A flat stretch of beta sheet is an awkward thing to bind when greasy and charged side chains sit next to each other: a binder has to cover the first kind without leaving the second short of polar partners. This site on GrlR, a T3SS negative regulator from an unclassified Nitrospira, mixes isoleucine, valine and tryptophan with glutamates, glutamines and an arginine. The binder is a nanobody. Every structure here is predicted, and every binding outcome is inferred from those models, with nothing measured.

Target: MKIDGLWTIEFISTLHLVGSGVVVLNDKRLLGGDEGYYYSGHYDTENGQFSGTIDVTRYNLKSLSVLGDIGQYTLKLEGQVQDYQIEGTAWMESNPNRQLRIVGTKKAEL

Starting nanobody: QVQLVESGGGLVQPGRSLRLSCAASGYTGIRYYGAWYRQAPGKQRELVASIWGRGVTEYADSVKGRFTISRDNGKNTVYLQMNSLKPEDTAVYYCNVGLLQYWGQGTQVTVSS

Co-folded model of the target and the binder:
Amino acid sequence: MKIDGLWTIEFISTLHLVGSGVVVLNDKRLLGGDEGYYYSGHYDTENGQFSGTIDVTRYNLKSLSVLGDIGQYTLKLEGQVQDYQIEGTAWMESNPNRQLRIVGTKKAEL
Amino acid sequence: QVQLVESGGGLVQPGRSLRLSCAASGYTGIRYYGAWYRQAPGKQRELVASIWGRGVTEYADSVKGRFTISRDNGKNTVYLQMNSLKPEDTAVYYCNVGLLQYWGQGTQVTVSS
Repeated sequence: MKIDGLWTIEFISTLHLVGSGVVVLNDKRLLGGDEGYYYSGHYDTENGQFSGTIDVTRYNLKSLSVLGDIGQYTLKLEGQVQDYQIEGTAWMESNPNRQLRIVGTKKAEL
Repeated sequence: QVQLVESGGGLVQPGRSLRLSCAASGYTGIRYYGAWYRQAPGKQRELVASIWGRGVTEYADSVKGRFTISRDNGKNTVYLQMNSLKPEDTAVYYCNVGLLQYWGQGTQVTVSS
């Protein structure tokens, strides 16, 4: 199974806010964004499991995160990858009670 | 293929306890999110309890202090411990995992004298 590719993601936060975005996974780098924020980070995979650390930065001053009104934060990620799907959880490093449940779907190969 | 099997329901007297189990196969995402919902006759399905990937739990106000959600990742199972049961807890209880996409078949809990 090859995790590298273009993925769409959907997520729901512990604040019960819904969001979606797009990411590219390539050689342990994660880059992506949504309407208000861009993402930059790294991931590892092992035996179908996925983990990573992502910096999330606002670029659209009119946008709010599903994790609250904050302009930059770090997420830790854990998840599983099977076929063309990822499921997992993320949490703010600075406030671990702020969490996301995430589903991703691969849409294209690199 | 994902299968969720709920068990542990039944008929009990008020004040007693039940423990519901939701065993998953073909799906290991209960470690990232699991939830129990219930639906009484003539009512909408409502969230009872949820447990998130880093251990944050949520409970409906009507069950706080009486019910406890937990999970065992090694057994791929989500639990609901229901103490001090009341007649208004009577419902079909459903296990839910994923972003609302996987549901069990439901297990009946009936609390009556």

Numbering runs sequentially along each chain, with no antibody scheme. All swaps are in the binder, and each mutant is compared with the parent sequence, meaning the best design so far.

## Mutant 1: Arg54Trp, Leu99Ala

In CDR2, binder Arg54 forms a salt bridge with target Glu78 and lies against Trp91 and Gln99. In CDR3, binder Leu99 covers target Glu10, Ile12, Arg101 and Val103. The mutant is predicted to bind much more weakly. Its modelled position is too uncertain to read contacts from, but losing both a charge pair and nonpolar bulk is a plausible cause.

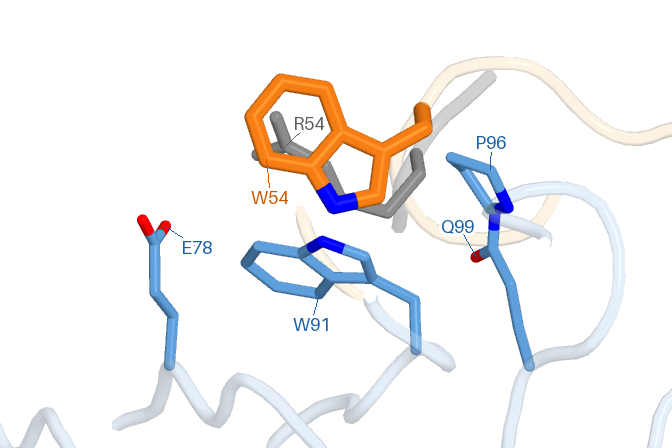
Arg54Trp, with the old side chain gray, the new one orange, and target Glu78, Trp91 and Gln99 blue. Here and below, any dashes link polar atoms that lie close in one sampled model; a bond that most other predictions lack is treated as absent in the text.

## Mutant 2: Trp52Tyr, Gly98Leu, Leu99Gln

Binder Trp52 rests on target Ser13, Thr14, Gln99 and Arg101. That arginine also touches binder Leu99 and hydrogen-bonds to the backbone of binder Gly98. Predicted binding is reduced, and no reliable complex emerges. A smaller ring, crowding at the glycine or a polar group on a greasy patch could each contribute.

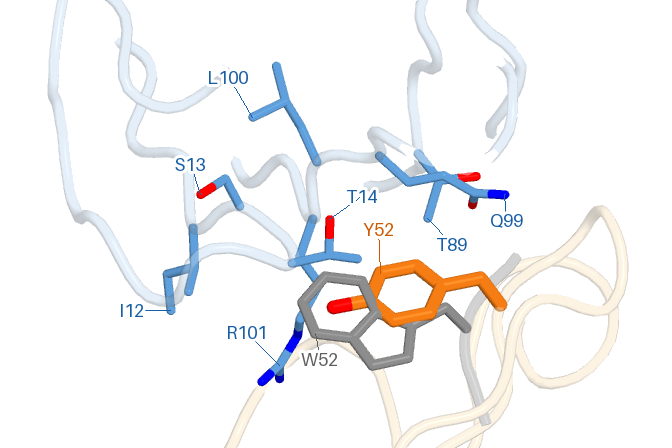
Trp52Tyr beside target Ser13, Thr14, Gln99 and Arg101.

## Mutant 3: Arg54Tyr, Gln101Tyr

Binder Arg54 pairs with target Glu78, while binder Gln101 only grazes target Glu87. The result is a large predicted loss, without a dependable model of the interface. Both mutants with an aromatic at position 54 fare badly, hinting that a ring cannot replace the charge, though neither changes that position alone.

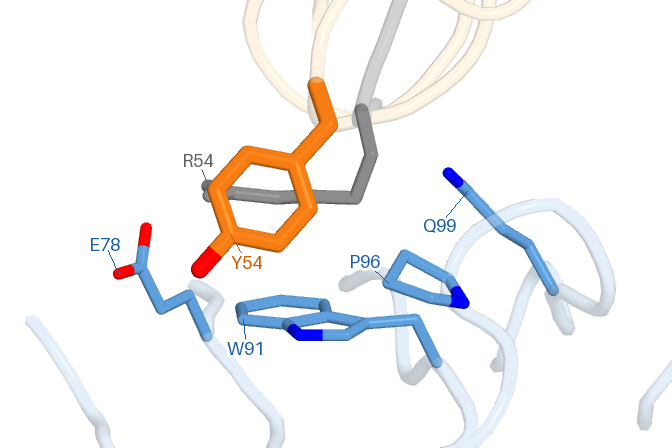
Arg54Tyr near target Glu78, Trp91 and Gln99.

## Mutant 4: Tyr27Lys, Thr28His, Leu99Trp

In CDR1, binder Tyr27 and Thr28 hydrogen-bond to target Glu87 and Gln80 respectively, and binder Leu99 sits on the patch around target Ile12. Predicted binding is essentially unchanged, so the parent sequence stays.

Lys27 lies against target Gln82, His28 takes over the bond to target Glu87, and Trp99 covers target Glu10, Phe11, Ile12 and Val103. There appears to be room for a large ring at 99, although gains and losses may be cancelling.

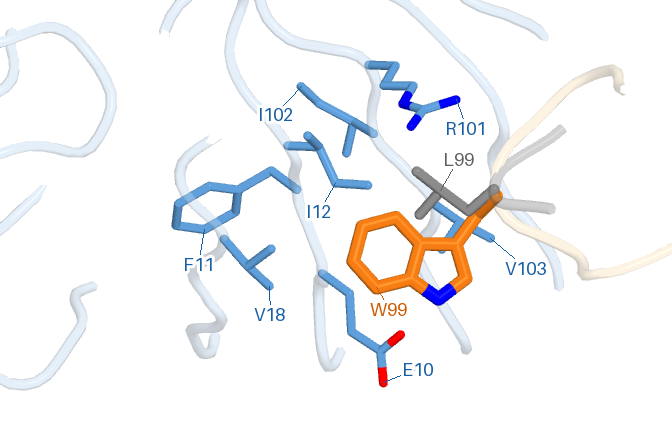
Leu99Trp with target Glu10, Phe11, Ile12 and Val103.

## Mutant 5: Gly98Phe, Leu99Val

Binder Gly98 and Leu99 both meet target Arg101, the glycine through its backbone. This mutant scores below the parent sequence and cannot be placed on the target with confidence. Phenylalanine may crowd the loop, or valine may be too short to cover what leucine does.

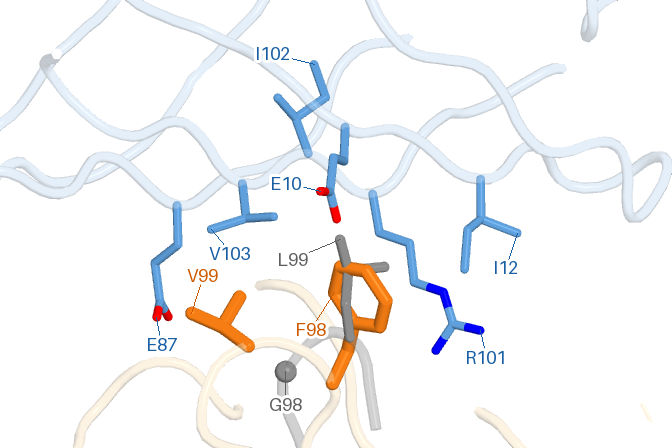
Leu99Val and Gly98Phe near target Ile12, Glu87, Arg101 and Val103.

## Mutant 6: Gly29Phe, Tyr32Phe, Leu99Ile

Binder Gly29 hardly reaches target Gln80. Binder Tyr32 lies across target Gly79, Gln80 and Glu87 to Thr89, hydrogen-bonding to the Gly79 backbone, and binder Leu99 covers the target's Ile12 patch. The mutant is predicted to bind more tightly and becomes the parent sequence.

Phe29 rests on target Gln80 and bonds through its backbone to Glu87. Phe32 gives up the hydrogen bond but keeps most of the packing, and Ile99 trades target Arg101 for Phe11. Nearby, binder Thr28 switches to target Glu87, and binder Arg31 gains a bond to target Gln49. Extra packing may explain the gain, but no single swap can be credited.

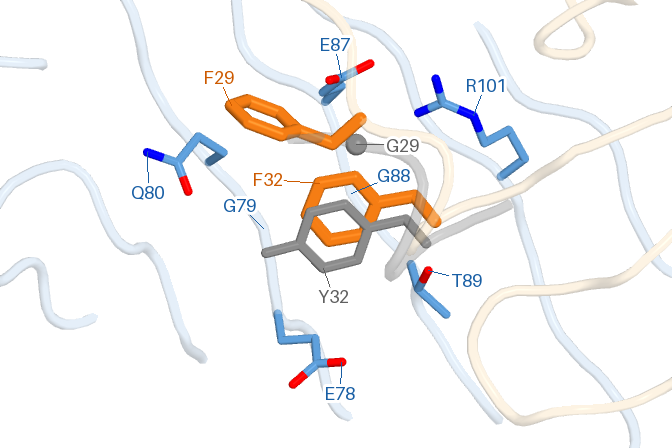
Tyr32Phe and Gly29Phe with target Gly79, Gln80, Glu87 and Gly88.

## Mutant 7: Phe32His, Gly34Ala, Ile99Leu

Binder Phe32 lies over target Gly79 and Gly88, binder Gly34 has no lasting contact, and binder Ile99 touches target Glu10 to Ile12 and Val103. This is expected to be a much weaker binder. With no trustworthy model, contacts cannot explain why. Leucine is tolerated in the starting design, so suspicion leans toward the histidine or an indirect effect of the alanine.

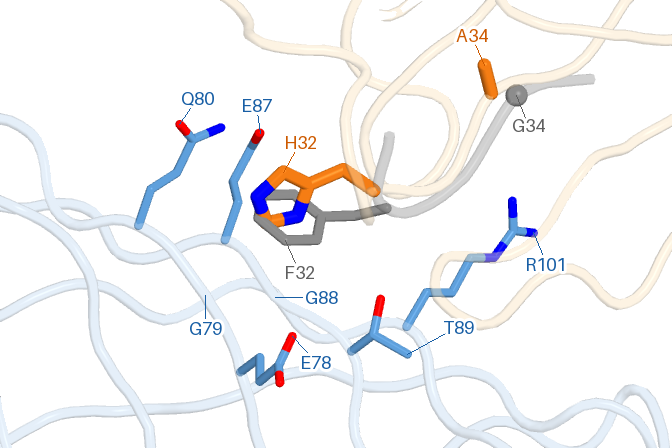
Phe32His and Gly34Ala, shown with target Gln80, Glu87 and Thr89.

## Mutant 8: Phe29Gly, Ile99Phe

Binder Phe29 contacts target Gln80 and Glu87, and binder Ile99 sits on target Glu10, Phe11, Ile12 and Val103. Predicted binding is improved, and both swaps pass into the parent sequence.

Phe99 keeps those contacts, adds target Arg101 and Ile102, and makes a backbone hydrogen bond to Glu87. Gly29 touches little, while binder Tyr27 and Thr28 recover their original partners. A broad ring spanning two strands is an appealing explanation, though the restored CDR1 may also help.

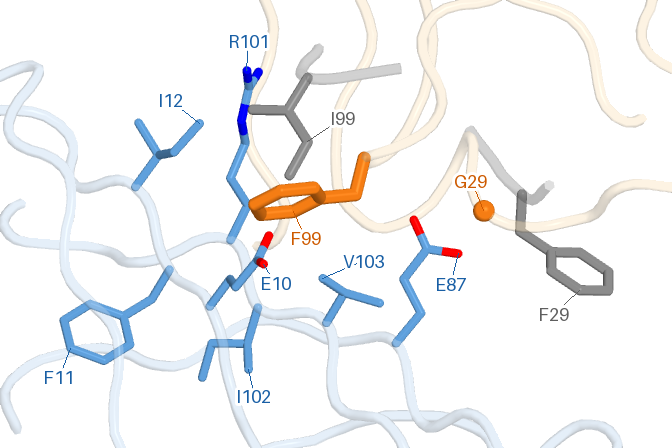
Ile99Phe and Phe29Gly with target Phe11, Ile12, Arg101 and Val103, the old binder overlaid on the new pose.

## Mutant 9: Trp52Thr, Phe99Gly

Binder Trp52 spans target Ile12 to Thr14, Gln99 and Arg101, and binder Phe99 covers the adjoining patch. The mutant scores far below the parent sequence. It finds no convincing position on the target, probably because removing two large rings leaves little to cover this side of the site.

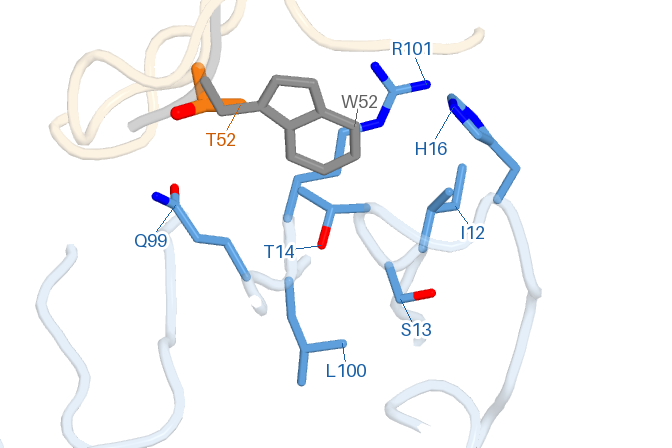
Trp52Thr, overlaid on the earlier design's pose, with target Ile12, Thr14, Gln99 and Arg101.

## Mutant 10: Thr28Leu, Arg31Gln

Binder Thr28 and Arg31 both hydrogen-bond to target Gln80, and Arg31 also reaches target Gln49. The swaps bring a predicted loss. Gln31 keeps only the Gln80 bond, and Leu28 merely brushes that residue. Thinning this polar network is the likely cost.

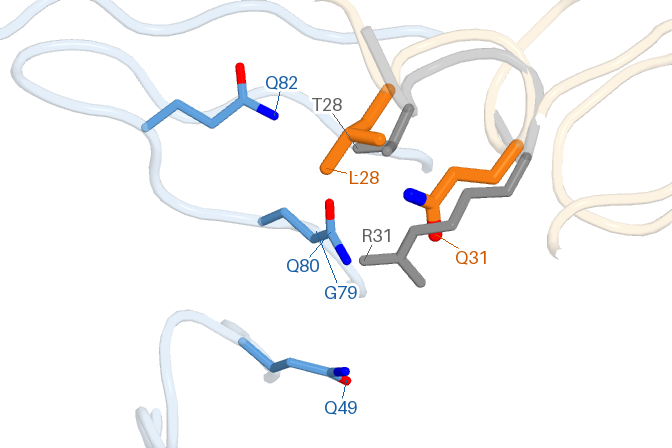
Arg31Gln and Thr28Leu near target Gln49, Gln80 and Gln82.

## Mutant 11: Gly29Phe, Arg31Ser, Phe99Ile

Binder Gly29 skims target Gln80 and Glu87, binder Arg31 bonds to target Gln49 and Gln80, and binder Phe99 covers the target's Ile12 patch. Predicted binding is sharply reduced, and the geometry is uncertain. This sequence is simply mutant 6 plus Arg31Ser, which suggests that the long arginine helps seat CDR1, at least in that background.

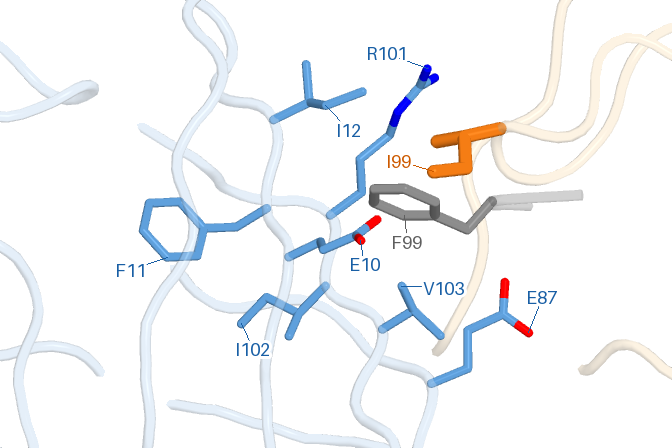
Phe99Ile, overlaid on the earlier design's pose, with target Phe11, Ile12, Arg101 and Val103.

## Mutant 12: Phe32His, Arg54Thr

Binder Phe32 lies on target Gly79, Gln80, Glu87 and Gly88, and binder Arg54 holds the salt bridge to target Glu78. The mutant is predicted to bind far more weakly.

His32 hydrogen-bonds to target Gln80, Thr89 and the Glu87 backbone, while binder Arg31 loses its Gln80 bond. Thr54 still contacts target Trp91 and Gln99 but cannot pair with Glu78. Since the histidine finds partners, the missing salt bridge seems the likelier cause.

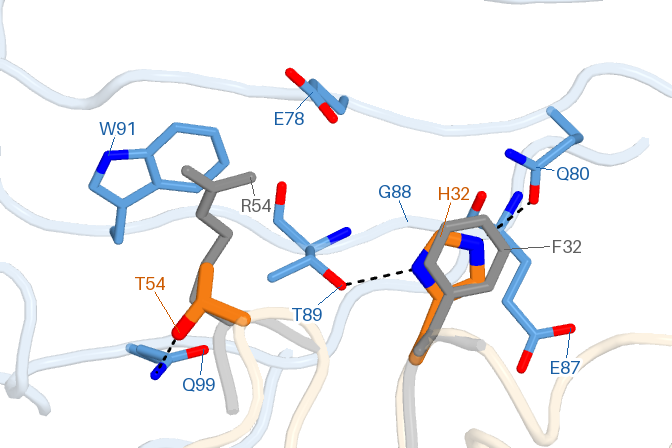
Phe32His and Arg54Thr with target Glu78, Gln80, Thr89 and Trp91.

## Mutant 13: Tyr33Phe, Val56Ala

Binder Tyr33 leans on target Arg101 and hydrogen-bonds to it, and binder Val56 touches target Asn97 and Gln99. Modest as the swaps are, the predicted loss is large.

Phe33 keeps the packing without the bond, and Ala56 scarcely reaches target Gln99. Binder Phe99 also loses its contacts with target Phe11 and Glu87, so these small deletions may shift how the whole nanobody sits.

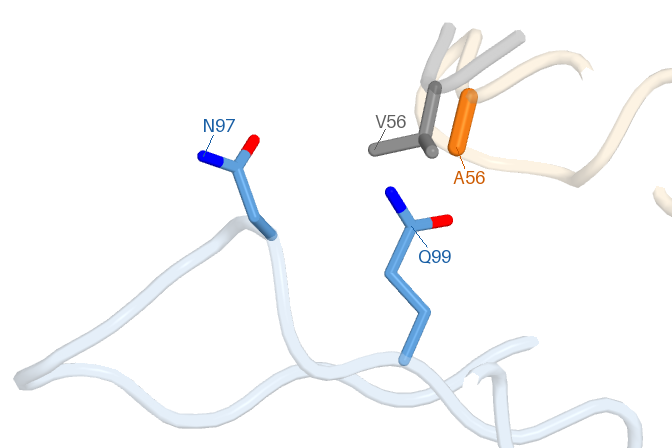
Val56Ala beside target Asn97 and Gln99.

## Mutant 14: Tyr27Ile, Tyr33Gly, Gly55Pro

Binder Tyr27 and Tyr33 hydrogen-bond to target Glu87 and Arg101 respectively, while binder Gly55 grazes target Gln99. The combination is expected to be a weaker binder. Ile27 and Gly33 keep only glancing contact, Pro55 has no steady partner, and binder Val56 and Phe99 lose contacts too. Removing the tyrosines probably matters, and proline may also distort CDR2.

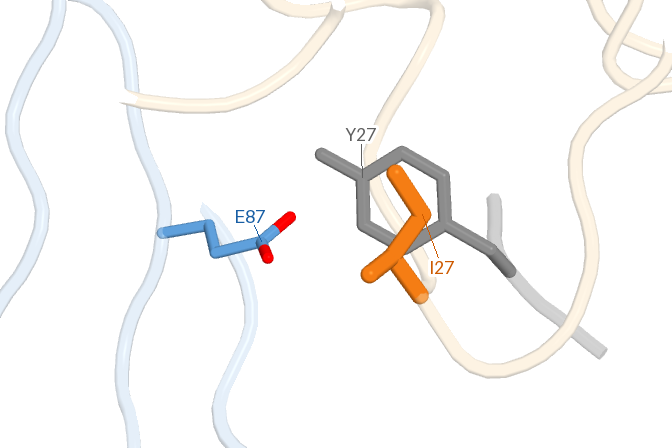
Tyr27Ile next to target Glu87.

## Mutant 15: Phe32Thr, Trp52His

Binder Phe32 covers target Gly79 and Gly88, and binder Trp52 covers target Ile12 to Thr14, Gln99 and Arg101. Predicted binding is greatly reduced. The nanobody docks differently, with His52 over at target Glu78, Thr89 and Trp91 and Thr32 hardly engaged. The larger rings may help set the original orientation.

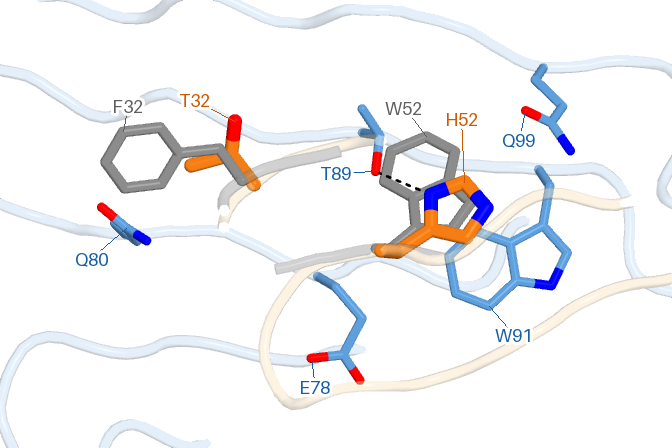
Trp52His and Phe32Thr with target Glu78, Gln80, Thr89 and Trp91, the old binder overlaid on the new pose.

## Mutant 16: Phe32His, Leu100Arg

Binder Phe32 rests on target Gly79, Gln80, Glu87 and Gly88 without hydrogen bonds, and binder Leu100 has no lasting target contact. This mutant scores above the parent sequence and replaces it.

His32 bonds to the target's Gln80 and Thr89 side chains and its Glu87 and Thr89 backbone. Arg100 only brushes target Ile12 and Arg101. Binder Trp52 gains contact with target Leu100, while binder Thr28 and Arg31 lose their hydrogen bonds. A flat, polar ring plausibly suits this flat, polar spot. However, Phe32His also appears in mutants 7 and 12, so its companion swaps matter, and Arg100 may contribute despite touching so little.

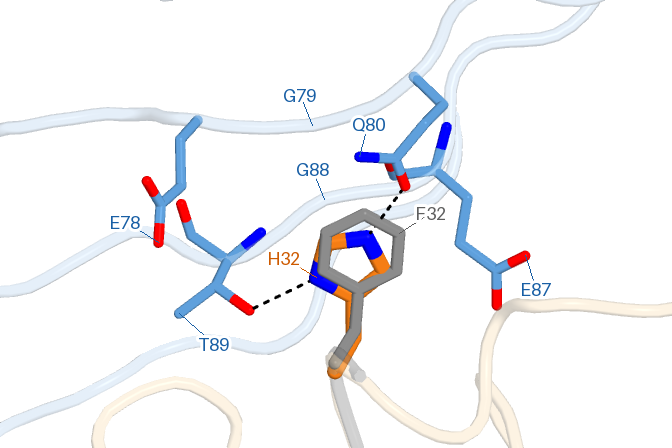
Phe32His with target Gln80, Glu87, Gly88 and Thr89.

## Mutant 17: Tyr27Leu, Gly53Asn, Phe99Ser

Binder Tyr27 bonds to target Glu87, binder Gly53 skims target Thr89 and Gln99, and binder Phe99 spans target Glu10 to Ile12 and Arg101 to Val103. A large predicted loss follows.

Asn53 gains hydrogen bonds to target Glu78 and Thr89, and Ser99 to the target backbone at Gly88 and Ile102. Leu27 disengages, and binder His32 loses its bonds to the target backbone. The new polar contacts apparently cannot repay the lost aromatic packing.

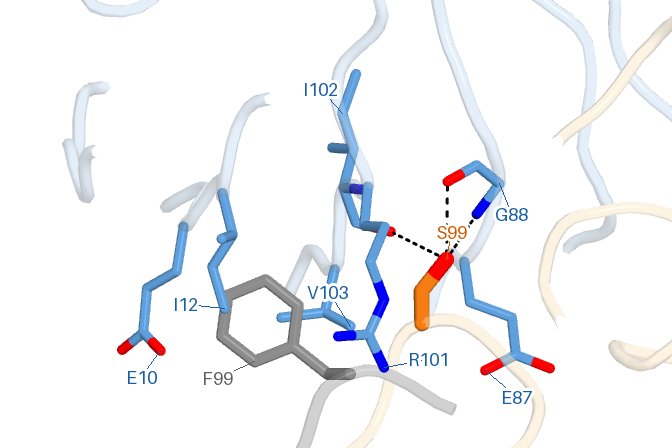
Phe99Ser with target Ile12, Gly88, Arg101 and Ile102.

## Mutant 18: His32Tyr, Trp52Phe, Phe99Val

Binder His32 bonds to target Gln80, Glu87 and Thr89, while binder Trp52 and Phe99 both touch target Ile12 and Arg101. The mutant is expected to be a far weaker binder.

Tyr32 packs without hydrogen bonds, Phe52 keeps most contacts but misses target Ile12, and Val99 only just reaches target Arg101 and Val103. Uncovering Ile12 is probably part of the cost, along with the histidine's bonds.

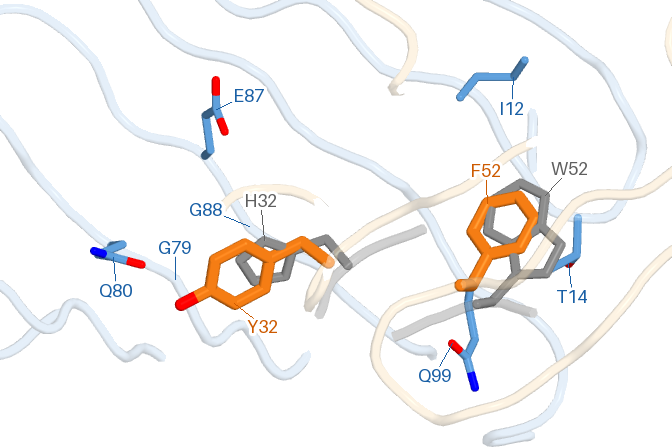
His32Tyr and Trp52Phe with target Ile12, Thr14, Gln80 and Glu87.

## Mutant 19: Tyr27Phe, Arg54Leu, Val56Tyr

Binder Tyr27 and Arg54 engage target Glu87 and Glu78 respectively, and binder Val56 touches target Asn97 and Gln99. The mutant scores below the parent sequence.

Phe27 makes only faint contact, Leu54 stays against target Trp91 and Gln99 without the salt bridge, and Tyr56 rests on target Thr14 and Asn97. Both glutamates lose a polar partner, which likely outweighs any new packing.

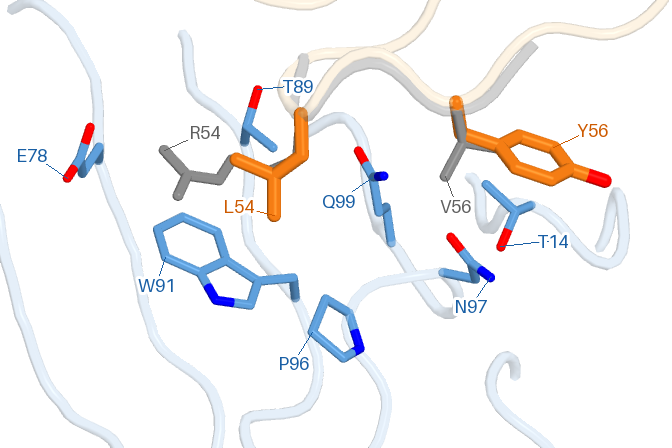
Arg54Leu and Val56Tyr with target Thr14, Glu78, Trp91 and Asn97.

## The resulting design

Mutant 16 is the best overall. It differs from the start by Tyr32His, Leu99Phe and Leu100Arg and is predicted to bind much more tightly, with moderate confidence in the modelled interface.

Final nanobody: QVQLVESGGGLVQPGRSLRLSCAASGYTGIRHYGAWYRQAPGKQRELVASIWGRGVTEYADSVKGRFTISRDNGKNTVYLQMNSLKPEDTAVYYCNVGFRQYWGQGTQVTVSS

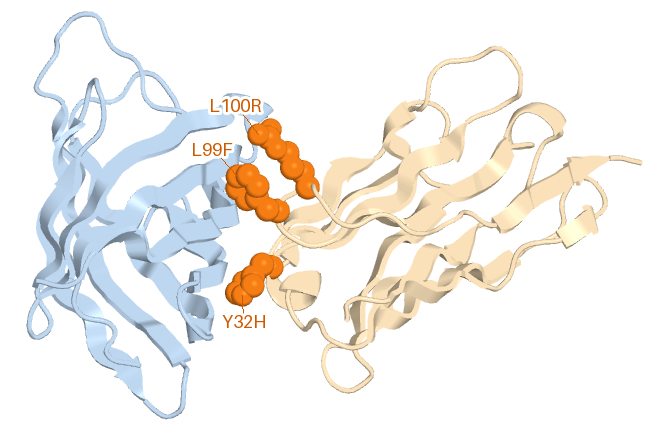
The whole final complex, with the target pale blue, the binder pale orange and the side chains that differ from the start as orange spheres.

## What this target wants

Every mutant carries several swaps, so these preferences are inferred from recurring patterns. The predictions favor two large rings around target Ile12 and Arg101: tryptophan at binder position 52 and phenylalanine at 99. Leucine, isoleucine and tryptophan can be tolerated at 99, but every mutant with a small or polar residue there scores lower, as does every mutant that replaces Trp52.

Around that core, the models favor matched polar groups: binder Arg54 for target Glu78, binder Tyr27 for target Glu87, and binder Tyr33 against target Arg101, with binder Val56 beside target Asn97 and Gln99. Binder position 32 does best with a flat ring, with histidine in the top design alongside binder Arg100. The hydrogen bonds from binder Thr28 and Arg31 seem useful in some backgrounds and dispensable in others.

The predictions argue against removing the charge at binder position 54, putting bulk at 98, trimming 33 and 56 together, or giving up aromatic coverage for extra hydrogen bonds.